Student: The target is small nuclear ribonucleoprotein Sm D2, possibly just one domain of it: MTATRNHSQVLINCRNNRKLLARVKAFDRHCNMVLENVKEMWTEKSGKDGKKGVNKDRFISKMFLRGDSVILVLLS

The starting binder is an antibody Fv: VH: QVQLVQSGAEVKKPGASVKVSCKAFGYIFGLHKMHWVRQAPGQGLEWVGWIDLMNLETRYAQKFQGRVTMTRDTSISTAYMELSRLRSDDTAVYYCARANTSKNYALDSWGQGTMVTVSS VL: DIQMTQSPSSVSASVGDRVTIACQASQYVEKDLNWYQQRPGKAPQLLIYAASNLQSGVPSRFSGSGSGTDFTLTINSLQPEDFATYYCQQDYYTPWTFGGGTKLEIK

Backbone model:
């Protein structure tokens, strides 16, 4: 697993409809990641089509993210 | 400093298509949805639709359904709106605007606008 | 679609005046109501979000109130830079819709 030097903040789209705003400590060629200072964000739907959902978030100090959960990574 | 920079003015004939670009600066591009809003000369604001820049989900106002396509290119932090089968009443300034999730989706940053003129 | 009706469509006022602009939704929108300022030749700028919250950098002379269907933007002690067009907008249910605008002119 490759450690990052600048600890850049990234936005990660996950298959469980969760977005992670986090600093990447380390990663590998399979996009497995050690993340820190994670803001996990998601939207809870109201049930009515066309009504905006309610945004939720939570803080996670450190986590391991499996690469097979990753759809897209956007760099800052 | 958050900034949205749009492509330049366009002059089109009826029946043509136009594709307007909107490049985002100063924030992580996919963090917020991008909306498109137009304003005909001397008129008010009209919502065209939005795109979720992460998952590509879109929602269009019914009057544009079938004529508008919203896309993006994450490598250059750019959103696009393409409007086809143009007619003279599509003449307007087209704005991109960021819907800030932390501000209850309010449109807190706007591009400078792109004038699209449709004339024969 | 939710129709947004602004009144008045225009108002003439002097620097220092207090101005109130009304916005009425055709259906319940809770507090999902935003206000934008547009100066001539410029893009709109967010003033108020979620009915009553001031956008960062907006002077405290601006305030918003209301919920449900009836909303108000108030400008206390008008300044020269406040002469512009003001739009309300609901983001409760698609399509998002704007009021017709209120043009605030110098008397």
């Amino acid at each position: 697993m490759t450690a990052t030097r600048n600890h850049s903040q990234v936005l990660i789209n996950c298959r469980n409809n969760r977005k992670l705003l986090a600093r990447v400590k380390a990663f590998d060629r399979h996009c497995n990641m050690v993340l820190e200072n994670v803001k996990e964000m998601w939207t809870e739907k109201s049930g009515k089509d066309g009504k905006k959902g309610v945004n939720k978030d939570r803080f996670i100090s450190k986590m391991f993210l499996r690469g097979d959960s990753v759809i897209l990574v956007l760099l800052s | 400093q958050v900034q949205l920079v749009q492509s330049g003015a366009e002059v089109k004939k009826p029946g043509a298509s136009v594709k307007v670009s909107c490049k985002a600066f100063g924030y992580i591009f996919g963090l917020h949805k991008m909306h498109w809003v137009r304003q005909a000369p001397g008129q008010g604001l009209e919502w065209v639709g939005w795109i979720d820049l992460m998952n590509l989900e879109t929602r269009y106002a019914q009057k544009f359904q079938g004529r508008v396509t919203m896309t993006r290119d994450t490598s250059i932090s750019t959103a696009y709106m393409e409007l086809s089968r143009l007619r003279s009443d599509d003449t307007a300034v087209y704005y991109c605007a960021r819907a800030n999730t932390s501000k209850n989706y309010a449109l807190d940053s706007w591009g400078q606008g792109t004038m699209v003129t449709v004339s024969s | 679609d939710i129709q947004m009706t602004q009144s008045p469509s225009s108002v003439s006022a002097s620097v220092g005046d207090r101005v109130t602009i009304a916005c009425q939704a055709s259906q319940y929108v809770e507090k999902d109501l935003n206000w934008y300022q547009q100066r001539p030749g410029k893009a709109p700028q967010l003033l108020i979000y979620a009915a009553s919250n001031l956008q960062s950098g907006v002077p405290s002379r601006f305030s918003g109130s209301g919920s449900g269907t009836d909303f108000t933007l108030t400008i206390n002690s008008l300044q020269p830079e406040d002469f512009a067009t003001y739009y309300c907008q609901q983001d409760y249910y698609t399509p998002w819709t704007f009021g017709g605008g209120t043009k605030l002119e110098i008397k």

What does the site look like?

Tutor: All structures and binding outcomes here are computed predictions, and none comes from an assay. Numbering is sequential along each chain; binder residues carry VH or VL, and the rest are the target's.

On the target's strands, VH I28, VH L31 and VH M54 gather around L11, VH T74 rests on L74, and VH D52 forms a salt bridge with K19. A lysine-rich target loop, including D49, G50, K51 and K52, meets mainly VL and CDR-H3. Each step is compared with the reference, the best design so far.

Student: What's the predicted effect of VL D91G on binding?

Tutor: Negative, strongly so. This CDR-L3 aspartate holds target K52 through a salt bridge and a backbone hydrogen bond. Glycine yields no reliable model of the complex, plausibly because the lysine loses a charged partner.

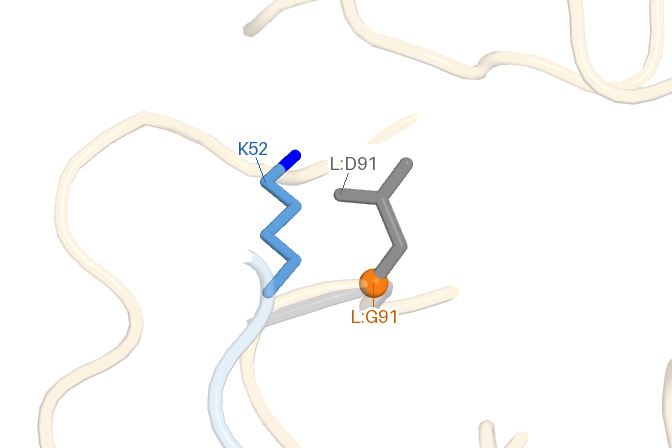
VL D91G is laid onto the reference pose near target K52, with the old side chain gray, the new residue orange and the target blue. In every panel, a dashed line is a polar contact in that particular model; the text goes by what most predictions agree on, which may be fewer bonds.

Student: With VL D91P, does the binder become less sticky toward the target?

Tutor: Yes, it is predicted to be far less sticky, with no dependable bound arrangement. Proline stiffens a backbone whereas glycine loosens it, yet both fare badly, which points to the missing aspartate as the shared problem.

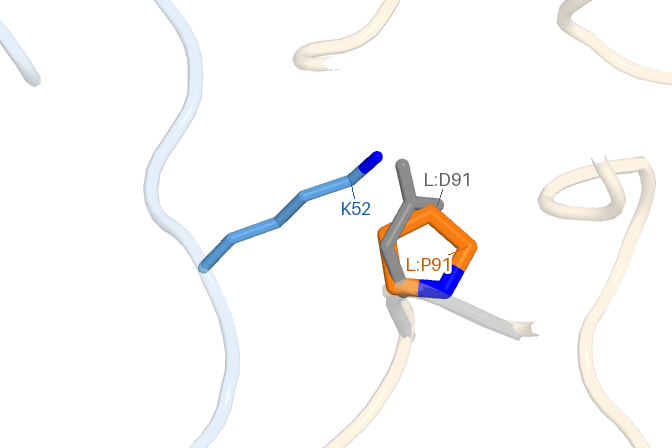
VL D91P is superimposed on the reference pose beside target K52.

Student: Does VH G30D improve recognition of the target?

Tutor: No, predicted recognition worsens sharply. This CDR-H1 glycine only grazes target L11, K19 and L74, and the variant cannot be placed with confidence. There may be little room for a side chain, especially a charged one beside leucines.

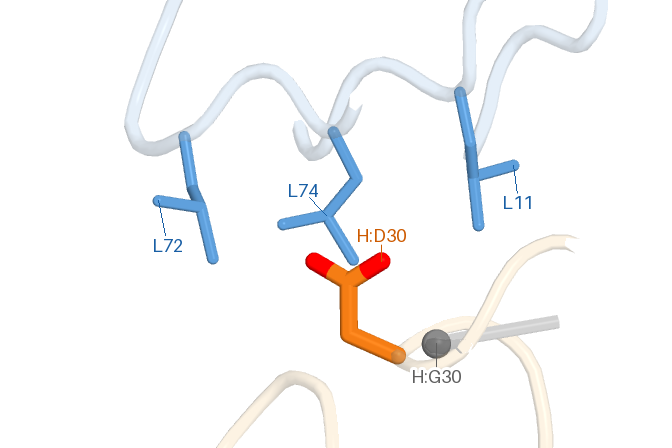
VH G30D is laid onto the reference pose with target L11, L72 and L74.

Student: Assess whether VL Y93W damages binding.

Tutor: It doesn't; computed binding is stable. The CDR-L3 tyrosine lies along target D49, G50 and K51 and hydrogen-bonds to the D49 backbone. Tryptophan gives up that bond and covers K48, G50 and K51, while VL T94 loses its packing against G50. The trade appears even, and the reference stays.

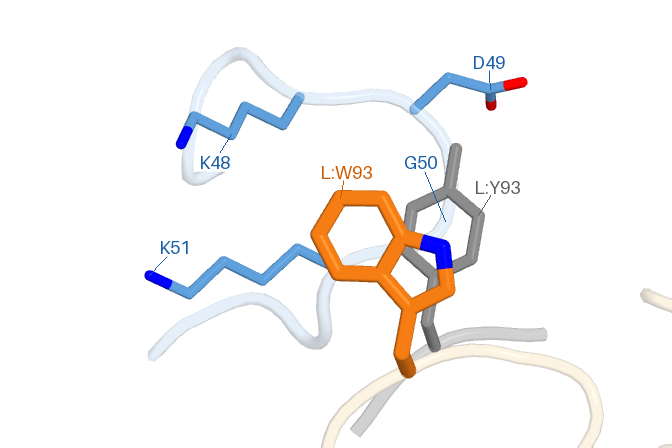
VL Y93W is shown with target K48, D49, G50 and K51.

Student: What's your verdict on VL W96S: a help, a hindrance, or neither?

Tutor: A major hindrance, as modelled. This CDR-L3 tryptophan only brushes target G50 and K52, so its contacts hardly explain why serine leaves no convincing complex. The large ring may support the surrounding binder loops.

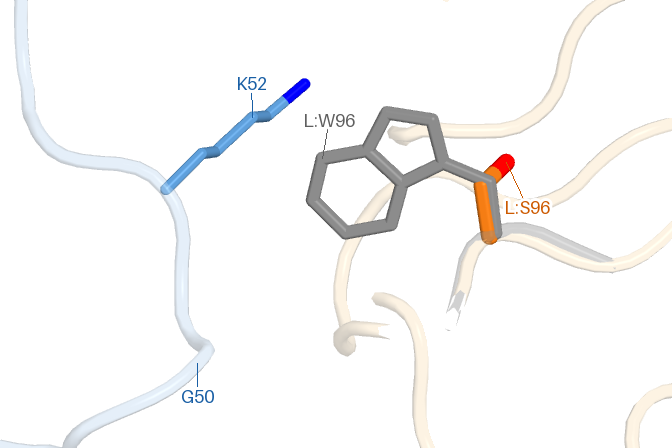
VL W96S is overlaid on the reference pose near target G50 and K52.

Student: Does VL Y92F impair binding?

Tutor: No; predicted binding is left intact. Either ring at this CDR-L3 position leans on target K51, and phenylalanine also shows a backbone-to-backbone hydrogen bond with K52. The hydroxyl seems dispensable, but removing it brings no advantage, so the replacement is not kept.

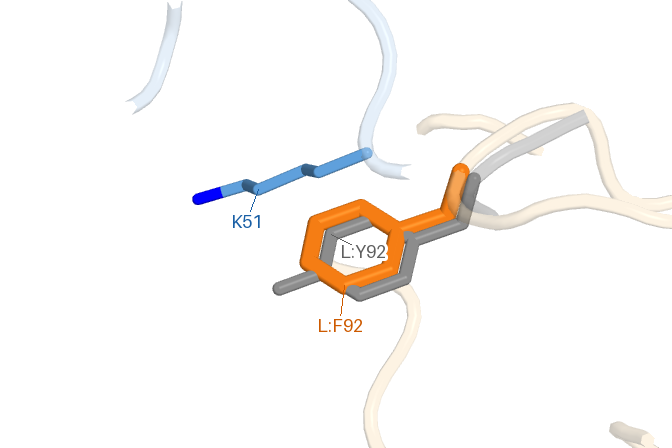
VL Y92F is shown beside target K51.

Student: What does VH I28S do to binding?

Tutor: The predicted effect is negative, and large. The CDR-H1 isoleucine nestles against target L11 and S76, whereas serine gives no trustworthy placement. A small polar side chain probably cannot supply the hydrophobic cover that L11 needs.

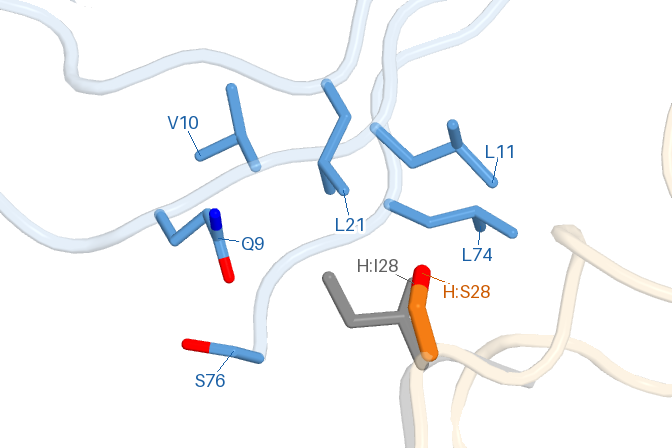
VH I28S is laid onto the reference pose among target Q9, V10, L11, L21, L74 and S76.

Student: Does VH E57D make the binder less sticky?

Tutor: No, it is expected to be about equally sticky. Neither acid at this CDR-H2 position keeps a steady hold on the target, which may be why shortening it matters little. VL W96 settles against K52, but the reference is unchanged.

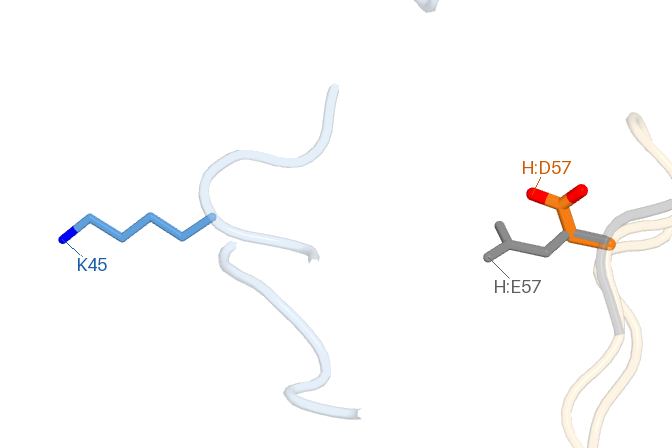
VH E57D is shown with target K45.

Student: Does VH M54Y confer better recognition?

Tutor: No, modelled recognition is much worse. The CDR-H2 methionine fits among target L11, N13, K19, L72 and L74, and with tyrosine no credible pose emerges. A flexible side chain probably follows this surface better than a rigid ring.

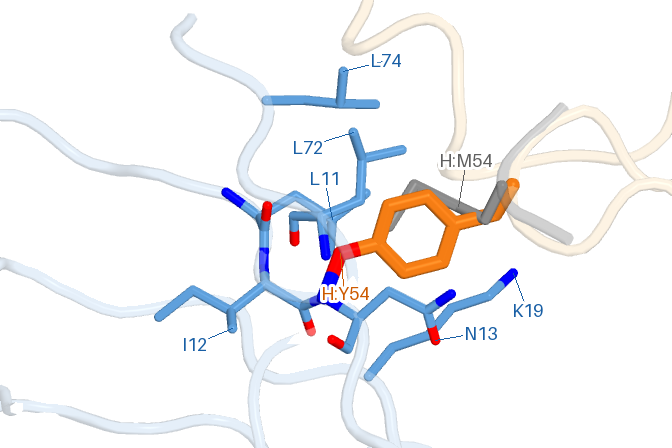
VH M54Y is shown among target L11, I12, N13, K19, L72 and L74.

Student: Would you say VL D32E damages binding?

Tutor: It doesn't; predicted binding holds steady. The longer CDR-L1 acid keeps the salt bridge to target K52 and adds packing against it, but VH N104 loses a hydrogen bond to that lysine. These changes may cancel, and aspartate stays.

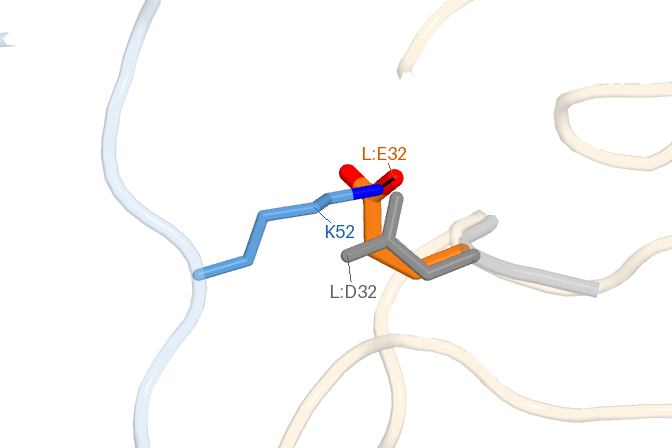
VL D32E is shown next to target K52.

Student: Is VH Y105E a help, a hindrance, or neither?

Tutor: A help, by prediction, and it becomes the reference. The CDR-H3 tyrosine lies against target K52 and N55 and hydrogen-bonds to N55. Glutamate keeps that bond and the K52 contact, giving up the packing on N55, while VL W96 comes to rest on K52. Negative charge likely suits this lysine-rich loop, although no new salt bridge appears.

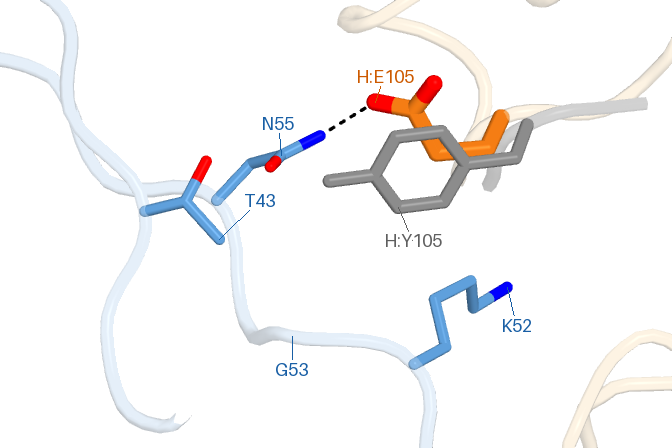
VH Y105E is shown with target T43, K52, G53 and N55.

Student: Is binding impaired by VH S102Q?

Tutor: No; computed binding is essentially intact. Serine and glutamine alike only skim target K39 from CDR-H3, so the extra reach seems to find little to hold. VL Y92 gains a hydrogen bond to K51, but the reference stands.

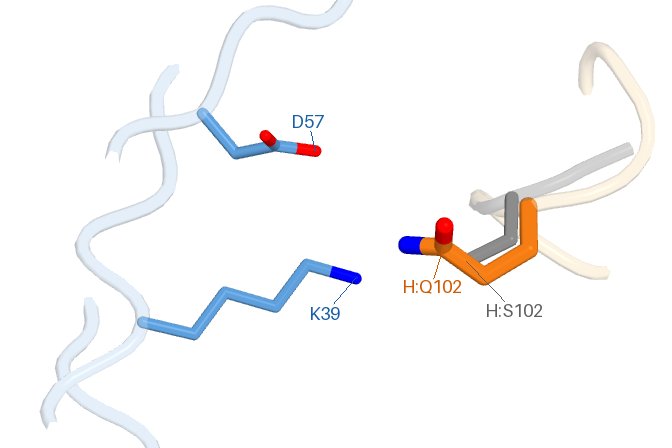
VH S102Q is shown near target K39 and D57.

Student: What's the effect of VL Y93E?

Tutor: Neutral, as predicted, so it is not carried forward. Glutamate loses the tyrosine's packing and its hydrogen bond to the target D49 backbone, scarcely reaching G50 and K51. Meanwhile VH R59 gains a salt bridge with D49. That, or general attraction to nearby lysines, may compensate.

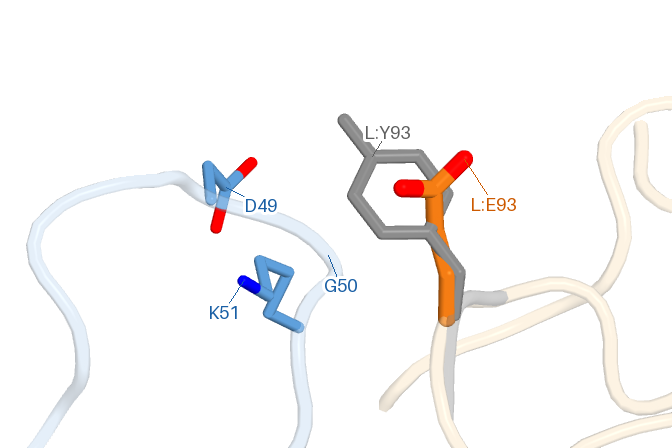
VL Y93E is shown alongside target D49, G50 and K51.

Student: With VL Y92D, is the binder less sticky?

Tutor: No, it is predicted to become stickier, and this is the new reference. Where tyrosine leans on target K51, aspartate forms a salt bridge, keeping the backbone hydrogen bond with K52 that the previous reference has. VL E30 also pairs with K51. Matching the lysine's charge apparently outweighs the packing VL Y93 loses on D49 and G50.

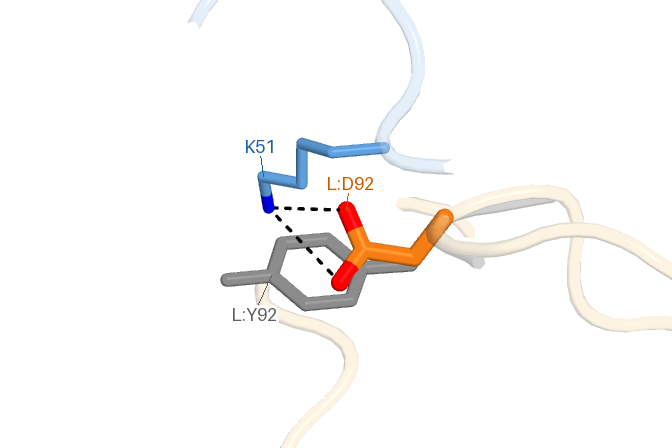
VL Y92D is shown beside target K51.

Student: Does VH M54F improve recognition?

Tutor: No, computed recognition worsens, and methionine stays. Phenylalanine touches the same target residues plus I12. Elsewhere, VL D91 gains packing against K52 while VH N104 loses a hydrogen bond to it. Together with the tyrosine result, this suggests that an aromatic ring fits poorly here, even when it reaches more of the target.

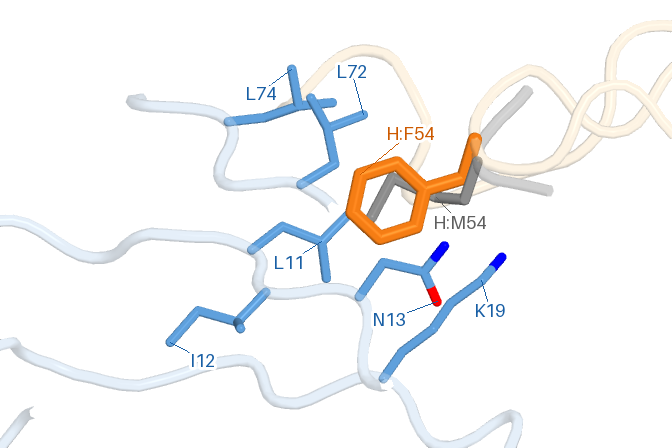
VH M54F is shown among target L11, I12, N13, K19, L72 and L74.

Student: Assess whether VL T94Y harms binding.

Tutor: It doesn't; predicted binding improves, and the replacement joins the reference. In the previous reference, this CDR-L3 threonine offers only a backbone-to-backbone hydrogen bond with target G50. Tyrosine retains it and lies against G50, as VL Y93 now does too, and VH M54 reaches I12. Glycine leaves its backbone exposed, which plausibly suits a broad side chain.

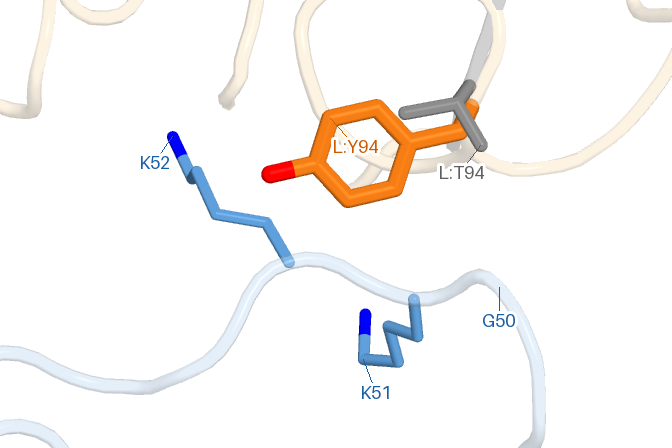
VL T94Y is shown with target G50, K51 and K52.

Student: And your verdict on VL Y94R: help, hindrance, or neither?

Tutor: Neither, really, in the predictions, so tyrosine stays. Arginine preserves both the backbone bond and the packing at target G50, and adds a salt bridge with D49. Covering G50 may be what counts, with the new bridge perhaps offset by repulsion from nearby lysines.

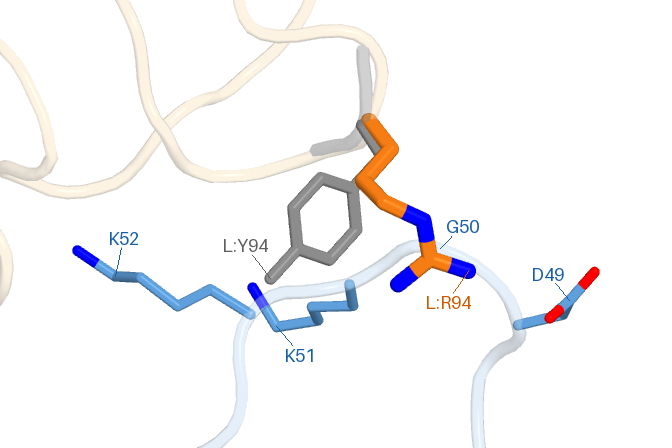
VL Y94R is shown with target D49, G50, K51 and K52.

Student: Which design comes out best overall?

Tutor: The one carrying VH Y105E and VL Y92D/T94Y: VH: QVQLVQSGAEVKKPGASVKVSCKAFGYIFGLHKMHWVRQAPGQGLEWVGWIDLMNLETRYAQKFQGRVTMTRDTSISTAYMELSRLRSDDTAVYYCARANTSKNEALDSWGQGTMVTVSS VL: DIQMTQSPSSVSASVGDRVTIACQASQYVEKDLNWYQQRPGKAPQLLIYAASNLQSGVPSRFSGSGSGTDFTLTINSLQPEDFATYYCQQDDYYPWTFGGGTKLEIK

It is predicted to bind far better than the start, with moderate confidence in the modelled interface.

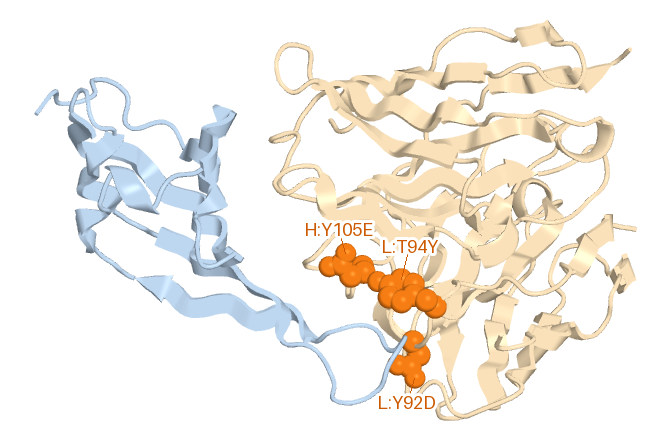
The whole final complex shows the target in pale blue and the binder in pale orange, with VH Y105E and VL Y92D/T94Y as orange spheres.

Student: So what does this target want from a binder?

Tutor: On the strands, the predictions favor well-fitting hydrophobic side chains around target L11, L72 and L74: VH I28, a flexible methionine at VH 54, and glycine rather than aspartate nearby at VH 30. VH L31 and VH T74 extend that patch, while VH D52 and VH E57 pair with K19 and K45 in the final model, though no step establishes the worth of those contacts.

At the loop, they favor acids around the lysines: VL D91, VL D32 and VH E105 at target K52, and VL D92 and VL E30 at K51. They also favor keeping VL W96 and having a side chain at VL 94 large enough to cover G50. VL 93 and VH 102 tolerate the replacements tried.

They argue against removing the acid at VL 91, shrinking VH I28 or VL W96 to serine, and putting an aromatic ring at VH 54. An added contact alone, even a salt bridge, does not assure better predicted binding.